Target, a DUF1617 family protein: MKTTISFKNRELAGIANTLGQFKLKGKASLGRSALIRKLASKQEEYVADRVEIQQKYFEADKEGNLKTLDDGSEKLIPKPELADEKDPSKLGKGPEADLNSEMNELSDDLANIDFSEYSARFKGLKASLDDYPYELDKEDAIVYERVYDQLEQAFAKDSKEEQ

Starting minibinder: SDDLSDEDKVYLIFAQFLQLLQALVDNPEGVVEKSKAFIKKLSKKYSKEVLEKFYAFLKGKEEMIKKSRITKLGFRIFLKFLPVLKEFLKNN

Backbone model:
């Protein structure tokens, strides 16, 4: 039995939203609650990692807080060497492409969720999803399949029936 | 939604808030206006009582967020979001 399930950072919010659409009771609902909290924790890490990337491209104070313009616009201030030549309030096209590349790579990184302390609850969640009887729209059905596949793999047993 | 406790609903709203926070980390322009739109969207799905619990949840997290990895930029955005939610709850 595995005690981890994995999702891309870009998927975390969508999975949490779809979990809220499921009609669940008992241990299954407790498993959903535990999973939602773990997804939120991974999403907090993901947001923090995005700020760390931005610190490479935008001005920050000594504590690492990104600066904004004093005019109340809340616009981030590009580092001077990375600013566009015609509009220094914007990143140059090269630095902007580099920023987007780093963000895309991070968004595709896996968030690994350890559920070992909630194994029984997650098993209950999986059991409720085995024969989920309610209609799901197209987007929710895709997320349902993602969650179910991860839970199924985690609770899969190695076969020993060759004897 | 039907079998969710109010605490579960607060965590679902928090997950959606973290998605907003991600977007504002990327581009913090218009924080107040984006916060108002987000709260209006939530008010169509969740009761005032649930949103009051969400506000209390965020207030309880204020010290933790100040110390968390989100704190560098996220805390400034968080401090602009809270008054918008408080004002909405006062007027509705």
């Amino acid at each position: 039995m595995k005690t981890t399930i994995s999702f891309k950072n870009r998927e975390l919010a969508g999975i949490a939203n779809t979990l809220g659409q499921f009609k669940l009771k008992g241990k299954a609902s407790l498993g959903r609650s535990a999973l939602i909290r773990k997804l939120a924790s991974k999403q907090e890490e993901y947001v923090a990692d995005r700020v760390e990337i931005q610190q490479k491209y935008f001005e920050a104070d000594k504590e690492g807080n990104l600066k904004t313009l004093d005019d109340g616009s809340e616009k981030l201030i590009p580092k001077p060497e990375l600013a566009d030549e015609k509009d220094p309030s914007k990143l140059g096209k090269g630095p902007e492409a580099d920023l987007n590349s780093e963000m895309n790579e991070l968004s595709d990184d896996l968030a690994n969720i350890d559920f070992s302390e909630y194994s029984a609850r997650f098993k209950g969640l999986k059991a409720s999803l085995d024969d989920y009887p309610y209609e799901l729209d197209k987007e929710d059905a895709i997320v349902y399949e993602r969650v179910y596949d991860q839970l199924e793999q985690a609770f899969a047993k190695d076969s020993k029936e060759e004897q | 939604s039907d079998d969710l406790s109010d605490e579960d609903k607060v965590y679902l709203i928090f997950a959606q808030f973290l998605q907003l926070l991600q977007a504002l980390v990327d581009n913090p322009e218009g924080v107040v206006e984006k916060s108002k739109a987000f709260i209006k969207k939530l008010s169509k799905k969740y009761s005032k009582e649930v949103l009051e619990k969400f506000y209390a949840f965020l207030k309880g997290k204020e010290e933790m967020i100040k110390k968390s990895r989100i704190t560098k930029l996220g805390f400034r955005i968080f401090l602009k979001f809270l008054p918008v939610l408080k004002e909405f709850l006062k007027n509705n």

All structures and outcomes here are computed predictions that have not been tested experimentally.

## Design 1: binder Gln19

Q: Does p.Gln19Met compromise binding?

A: Yes, predicted binding is compromised, so the starting design remains the current lead. Like glutamine, methionine rests against target Ala13 from the binder's first helix. Nearby, binder Phe14 loses target Ala40, but polar contacts form elsewhere, leaving the cause unclear.

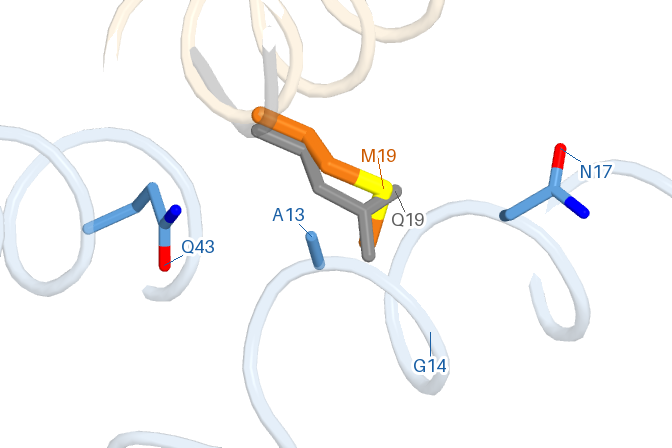
The p.Gln19Met site, with the old side chain gray, the new one orange, and target Ala13, Gly14, Asn17 and Gln43 blue. Only one of the repeated predictions is pictured each time, with dashes for its possible hydrogen bonds; the description keeps to bonds found in a majority of the models.

## Design 2: binder Leu18

Q: Does p.Leu18Thr help or hurt?

A: It hurts predicted binding and is dropped. Leucine in helix 1 lies across target Ala40, Gln43 and Glu44, whereas threonine reaches only Gln43. The shorter, more polar side chain probably covers too little of this target helix.

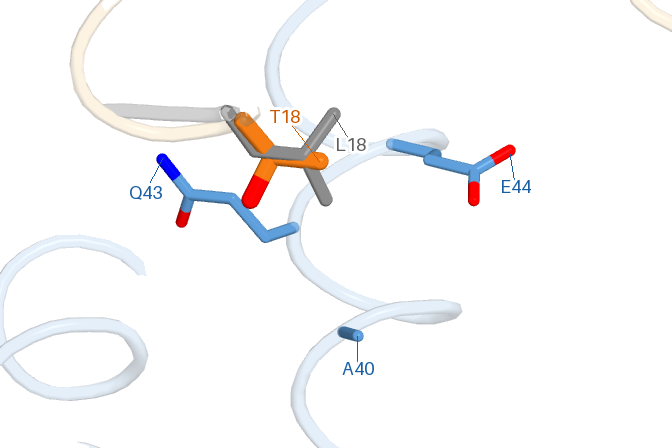
Substitution p.Leu18Thr beside target Ala40, Gln43 and Glu44.

## Design 3: binder Tyr11

Q: Does p.Tyr11Trp favour or disfavour binding?

A: Neither, in the prediction, so tyrosine stays. Both rings lean from helix 1 onto target Arg37. Tryptophan also reaches target Ala40, but the extra coverage brings no evident benefit.

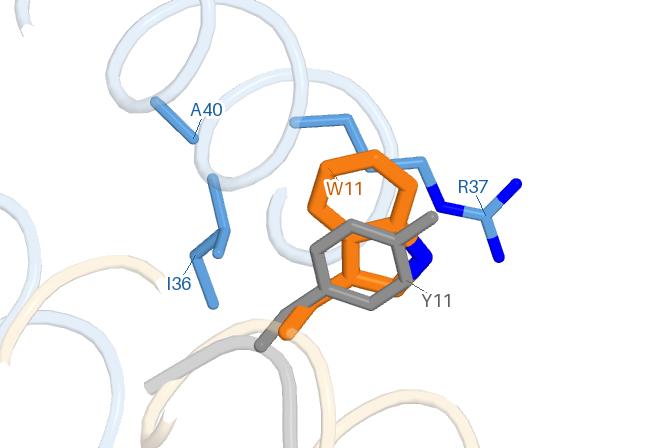
Substitution p.Tyr11Trp beside target Ile36, Arg37 and Ala40.

## Design 4: binder Val25

Q: Is complex formation favoured or disfavoured by p.Val25Met?

A: Favoured, as modelled, and this becomes the current lead. Valine in helix 1 sits against target Val51, its backbone hydrogen-bonded to target Gln54. Methionine only grazes these and target Val47 and Leu76, so local contacts do not explain the gain. The flexible side chain may let the helix settle differently: binder Asp8 gains a salt bridge to target Arg37, although some packing against target Ala40 and Leu76 is lost.

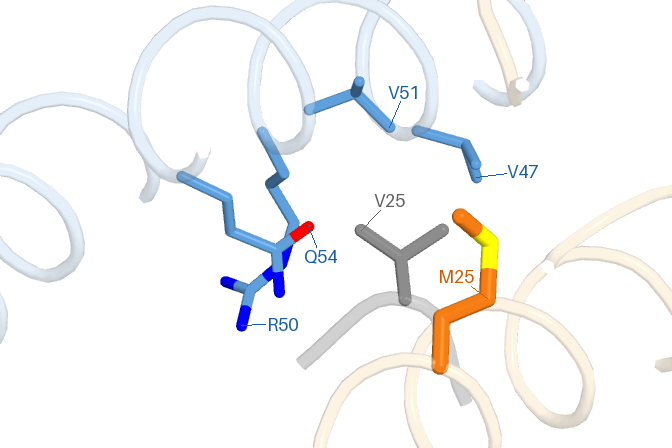
Substitution p.Val25Met among target Val47, Arg50, Val51 and Gln54.

## Design 5: binder Asp2

Q: Would p.Asp2Leu make a stronger or weaker binder?

A: Weaker, by prediction, so aspartate stays. In the binder's opening loop, it meets target Lys23 and Leu24 and forms a salt bridge with target Arg32. Leucine holds no lasting contact, and neighbouring binder Asp3 lets go of target Leu24, Lys25 and Gly26. The charge pair seems to anchor this loop.

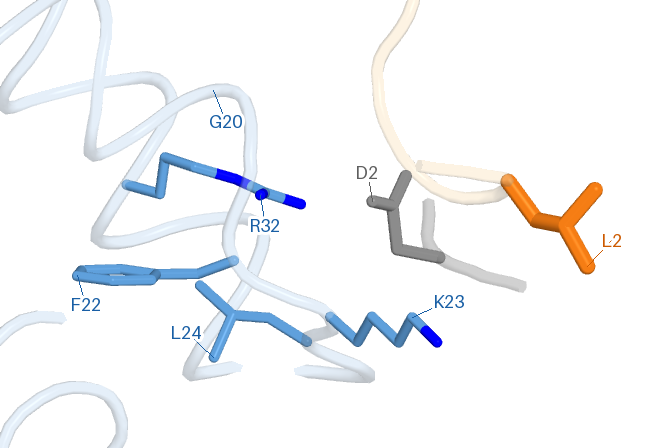
Substitution p.Asp2Leu near target Lys23, Leu24 and Arg32.

## Design 6: binder Thr71

Q: Is binding diminished in the p.Thr71Gly variant?

A: No, predicted binding is enhanced, and the substitution joins the current lead. Threonine, in the loop before helix 4, presses against target Asn65, which glycine merely brushes. No new contact accounts for the improvement. Glycine's backbone freedom may allow a more comfortable turn.

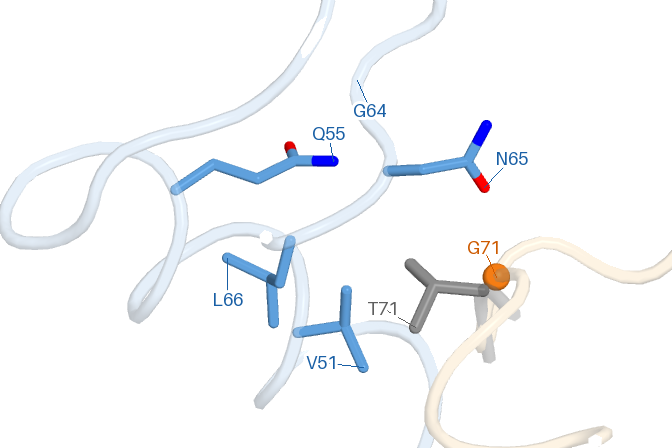
Substitution p.Thr71Gly near target Val51, Gly64, Asn65 and Leu66.

## Design 7: binder Gln22

Q: Does p.Gln22Tyr compromise binding?

A: No, predicted binding is intact but no better, so glutamine stays. From helix 1, tyrosine keeps the contacts with target Tyr46 and Arg50 and adds Val47. There appears to be room for a ring here, but no need for one.

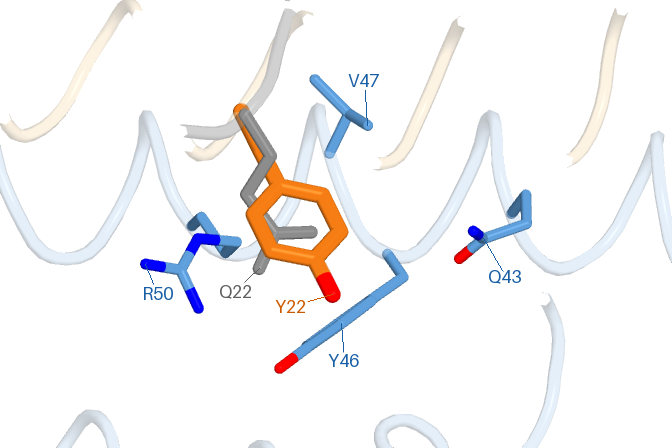
Substitution p.Gln22Tyr beside target Gln43, Tyr46, Val47 and Arg50.

## Design 8: binder Met64

Q: Does p.Met64Lys help or hurt?

A: Neither, as computed, and the current lead stands. Methionine in helix 3 only skims target Glu44. Lysine could in principle pair with that acid, yet it finds no stable partner, and binder Lys61 forms the salt bridge instead. Position 64 looks peripheral.

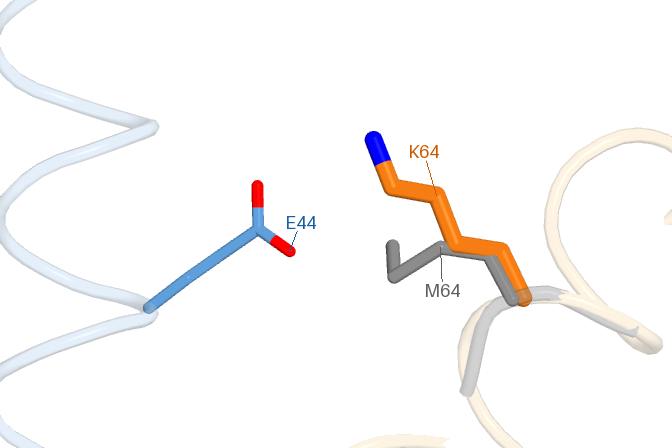
Substitution p.Met64Lys near target Glu44.

## Design 9: binder Gln19 again

Q: With binder Met25 and Gly71 in place, does p.Gln19Met favour or disfavour binding?

A: It does neither in this prediction and is not kept. Either side chain contacts target Ala13, and binder Gln16 gains a hydrogen bond to that residue's backbone. The same substitution hurts the starting design, suggesting that its effect depends on the surrounding sequence.

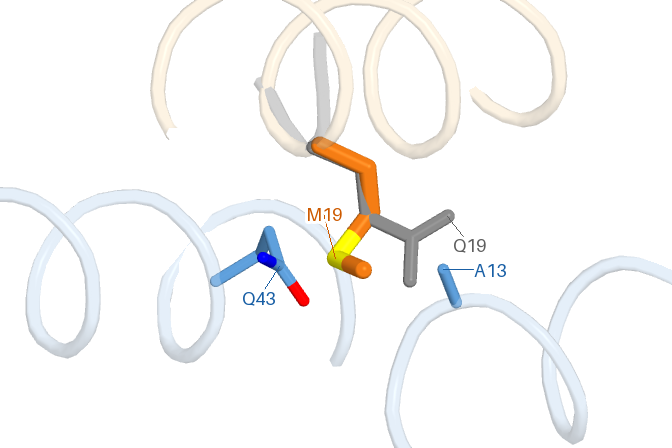
Substitution p.Gln19Met with target Ala13 and Gln43.

## Design 10: binder Met25

Q: Is complex formation favoured or disfavoured by p.Met25Tyr?

A: Disfavoured, as modelled, so methionine stays. In the current lead it rests on target Val51, and tyrosine adds target Val47. However, hydrogen bonds from binder Asp26 to target Gln54 and from binder Lys72 to target Asn65 disappear. The bulky, rigid ring may nudge its neighbours out of position.

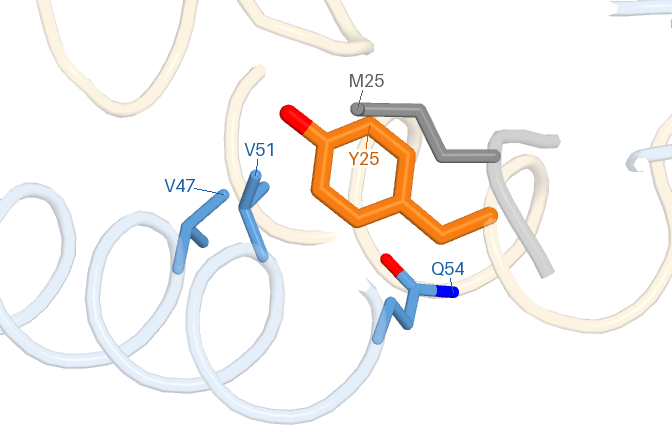
Substitution p.Met25Tyr beside target Val47, Val51 and Gln54.

## Design 11: binder Arg69

Q: Would p.Arg69Gly give a stronger or weaker binder?

A: A weaker one is predicted, and arginine is retained. From the loop before helix 4, it lies against target Ala48 and pairs with target Asp49. Glycine has only glancing contact with target Ala48 and Val51. Losing the positive side chain beside this acidic patch probably outweighs a new salt bridge between binder Lys72 and target Asp61.

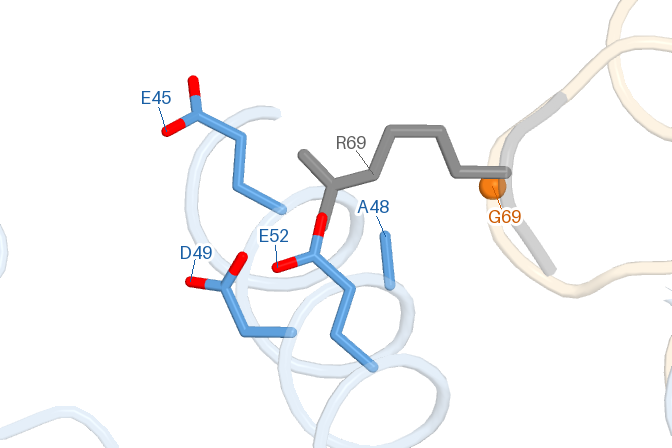
Substitution p.Arg69Gly near target Glu45, Ala48, Asp49 and Glu52.

## Design 12: binder Asp26

Q: Is binding diminished in the p.Asp26Tyr variant?

A: No, predicted binding is about the same, and aspartate stays. At the end of helix 1, it forms a salt bridge with target Arg50 and a hydrogen bond with target Gln54. Tyrosine trades these for a hydrogen bond to target Asn100, which, with added packing elsewhere, may compensate.

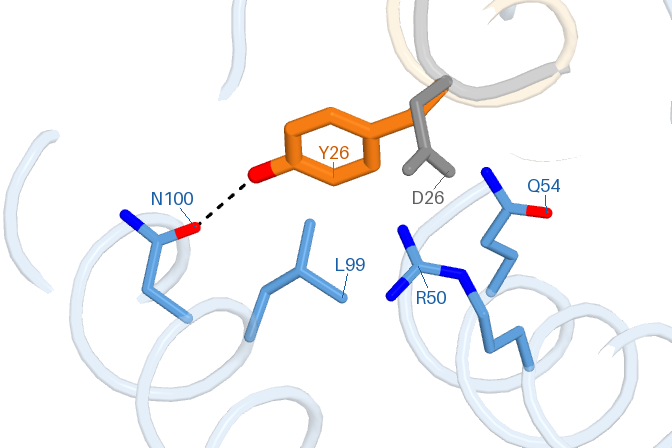
Substitution p.Asp26Tyr among target Arg50, Gln54, Leu99 and Asn100.

## Design 13: binder Leu12

Q: Does p.Leu12Ile compromise binding?

A: No, it strengthens predicted binding and enters the current lead. Both isomers nestle against target Ala16 and Ile36 from helix 1. One turn along, binder Gln16 now contacts target Ala13 and hydrogen-bonds to its backbone. Isoleucine branches closer to the main chain, which may seat the helix better on this nonpolar patch.

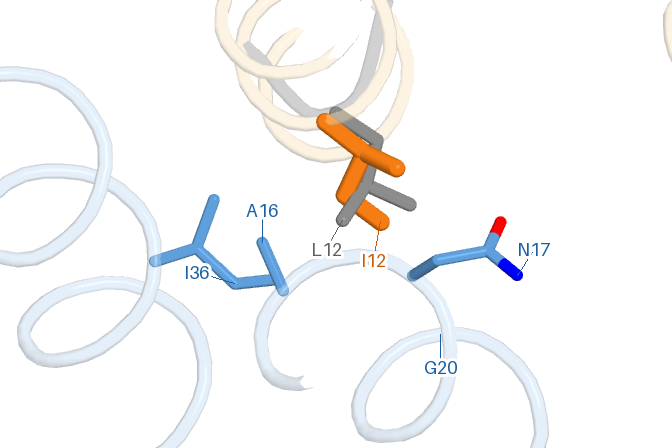
Substitution p.Leu12Ile among target Ala16, Asn17, Gly20 and Ile36.

## Design 14: binder Asp3

Q: Does p.Asp3Glu help or hurt?

A: Neither, by prediction, so aspartate stays. This loop residue touches target Lys25 and hydrogen-bonds with target Leu24, Gly26 and Ser29, largely through backbone atoms. The longer glutamate sits only loosely near target Leu24, Ser29 and Arg32. The contacts do not explain why that loss is tolerated.

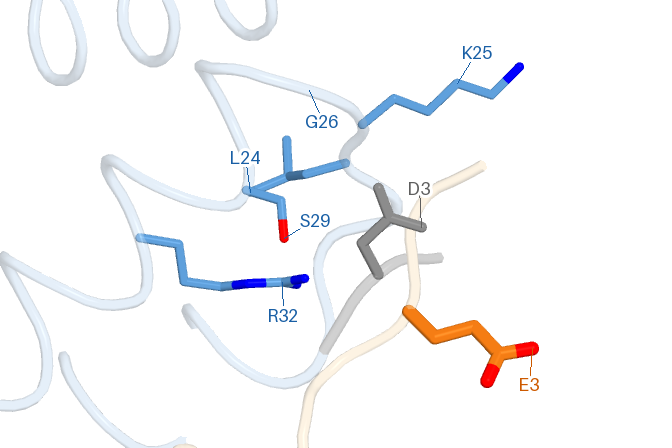
Substitution p.Asp3Glu near target Leu24, Lys25, Gly26, Ser29 and Arg32.

## Design 15: binder Tyr11 again

Q: Does p.Tyr11Gln favour or disfavour binding?

A: Neither, as modelled, and it is not adopted. Glutamine lies against target Arg37 as tyrosine does, although binder Glu7 loses its salt bridge there. Together with the tryptophan variant, this suggests that position 11 needs no particular ring, or any ring at all.

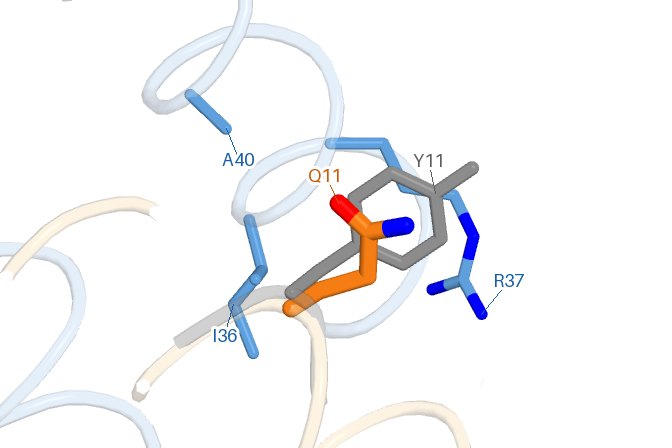
Substitution p.Tyr11Gln beside target Ile36, Arg37 and Ala40.

## Design 16: binder Glu7

Q: Is complex formation favoured or disfavoured by p.Glu7Asn?

A: Predicted formation is essentially unaffected, and glutamate stays. Early in helix 1, it pairs with target Arg37, while the shorter, neutral asparagine has no persistent partner. Binder Asp8 also loses its bridge to that arginine. These charge pairs may contribute little, as is common where water competes for them.

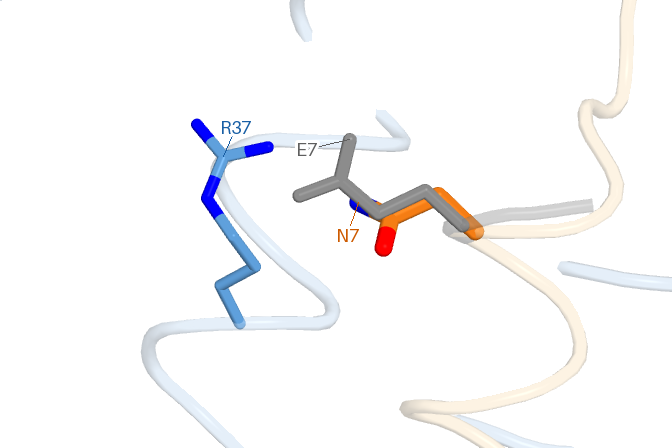
Substitution p.Glu7Asn near target Arg37.

## Design 17: binder Pro28

Q: Would p.Pro28Tyr make a stronger or weaker binder?

A: Neither; expected binding is comparable, and proline stays. Both residues meet target Glu74 from the loop after helix 1. The ring adds no partner, and binder Lys80 loses its salt bridge to that glutamate without evident cost.

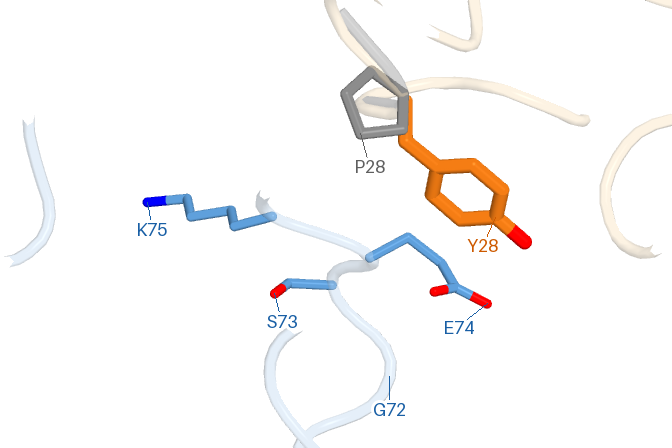
Substitution p.Pro28Tyr beside target Ser73, Glu74 and Lys75.

## What this target wants

The best overall is design 13, which combines p.Leu12Ile, p.Val25Met and p.Thr71Gly. It is predicted to bind far better than the start, with a confidently modelled interface.

Its sequence: SDDLSDEDKVYIIFAQFLQLLQALMDNPEGVVEKSKAFIKKLSKKYSKEVLEKFYAFLKGKEEMIKKSRIGKLGFRIFLKFLPVLKEFLKNN

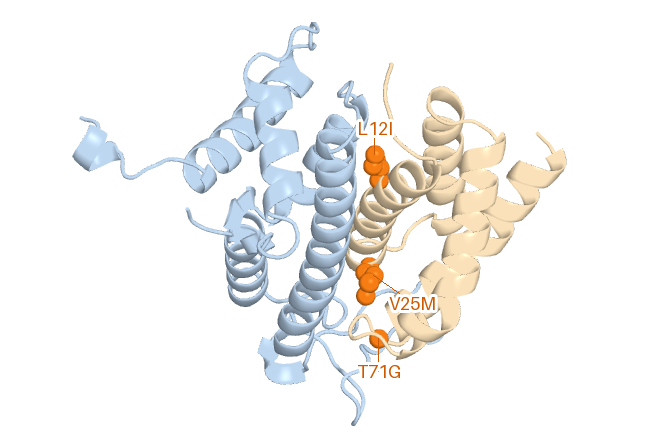
The whole complex, with the target pale blue, the binder pale orange and side chains that differ from the start as orange spheres.

The predictions favour an interface carried by binder helix 1, with nonpolar side chains of suitable shape: isoleucine at 12 against target Ala16 and Ile36, and leucine at 18 along target Gln43 and Glu44. At 25, flexible methionine outperforms valine and tyrosine, despite having no firm contact in the final complex.

In the flanking loops, the predictions favour binder Asp2 paired with target Arg32, binder Arg69 paired with target Asp49, and glycine at binder position 71. They argue against stripping those charges, shortening Leu18 to threonine or placing tyrosine at 25, and methionine at 19 offers nothing. Binder positions 3, 7, 11, 22, 26, 28 and 64 tolerate the substitutions tried, but none of the larger aromatic replacements improves predicted binding.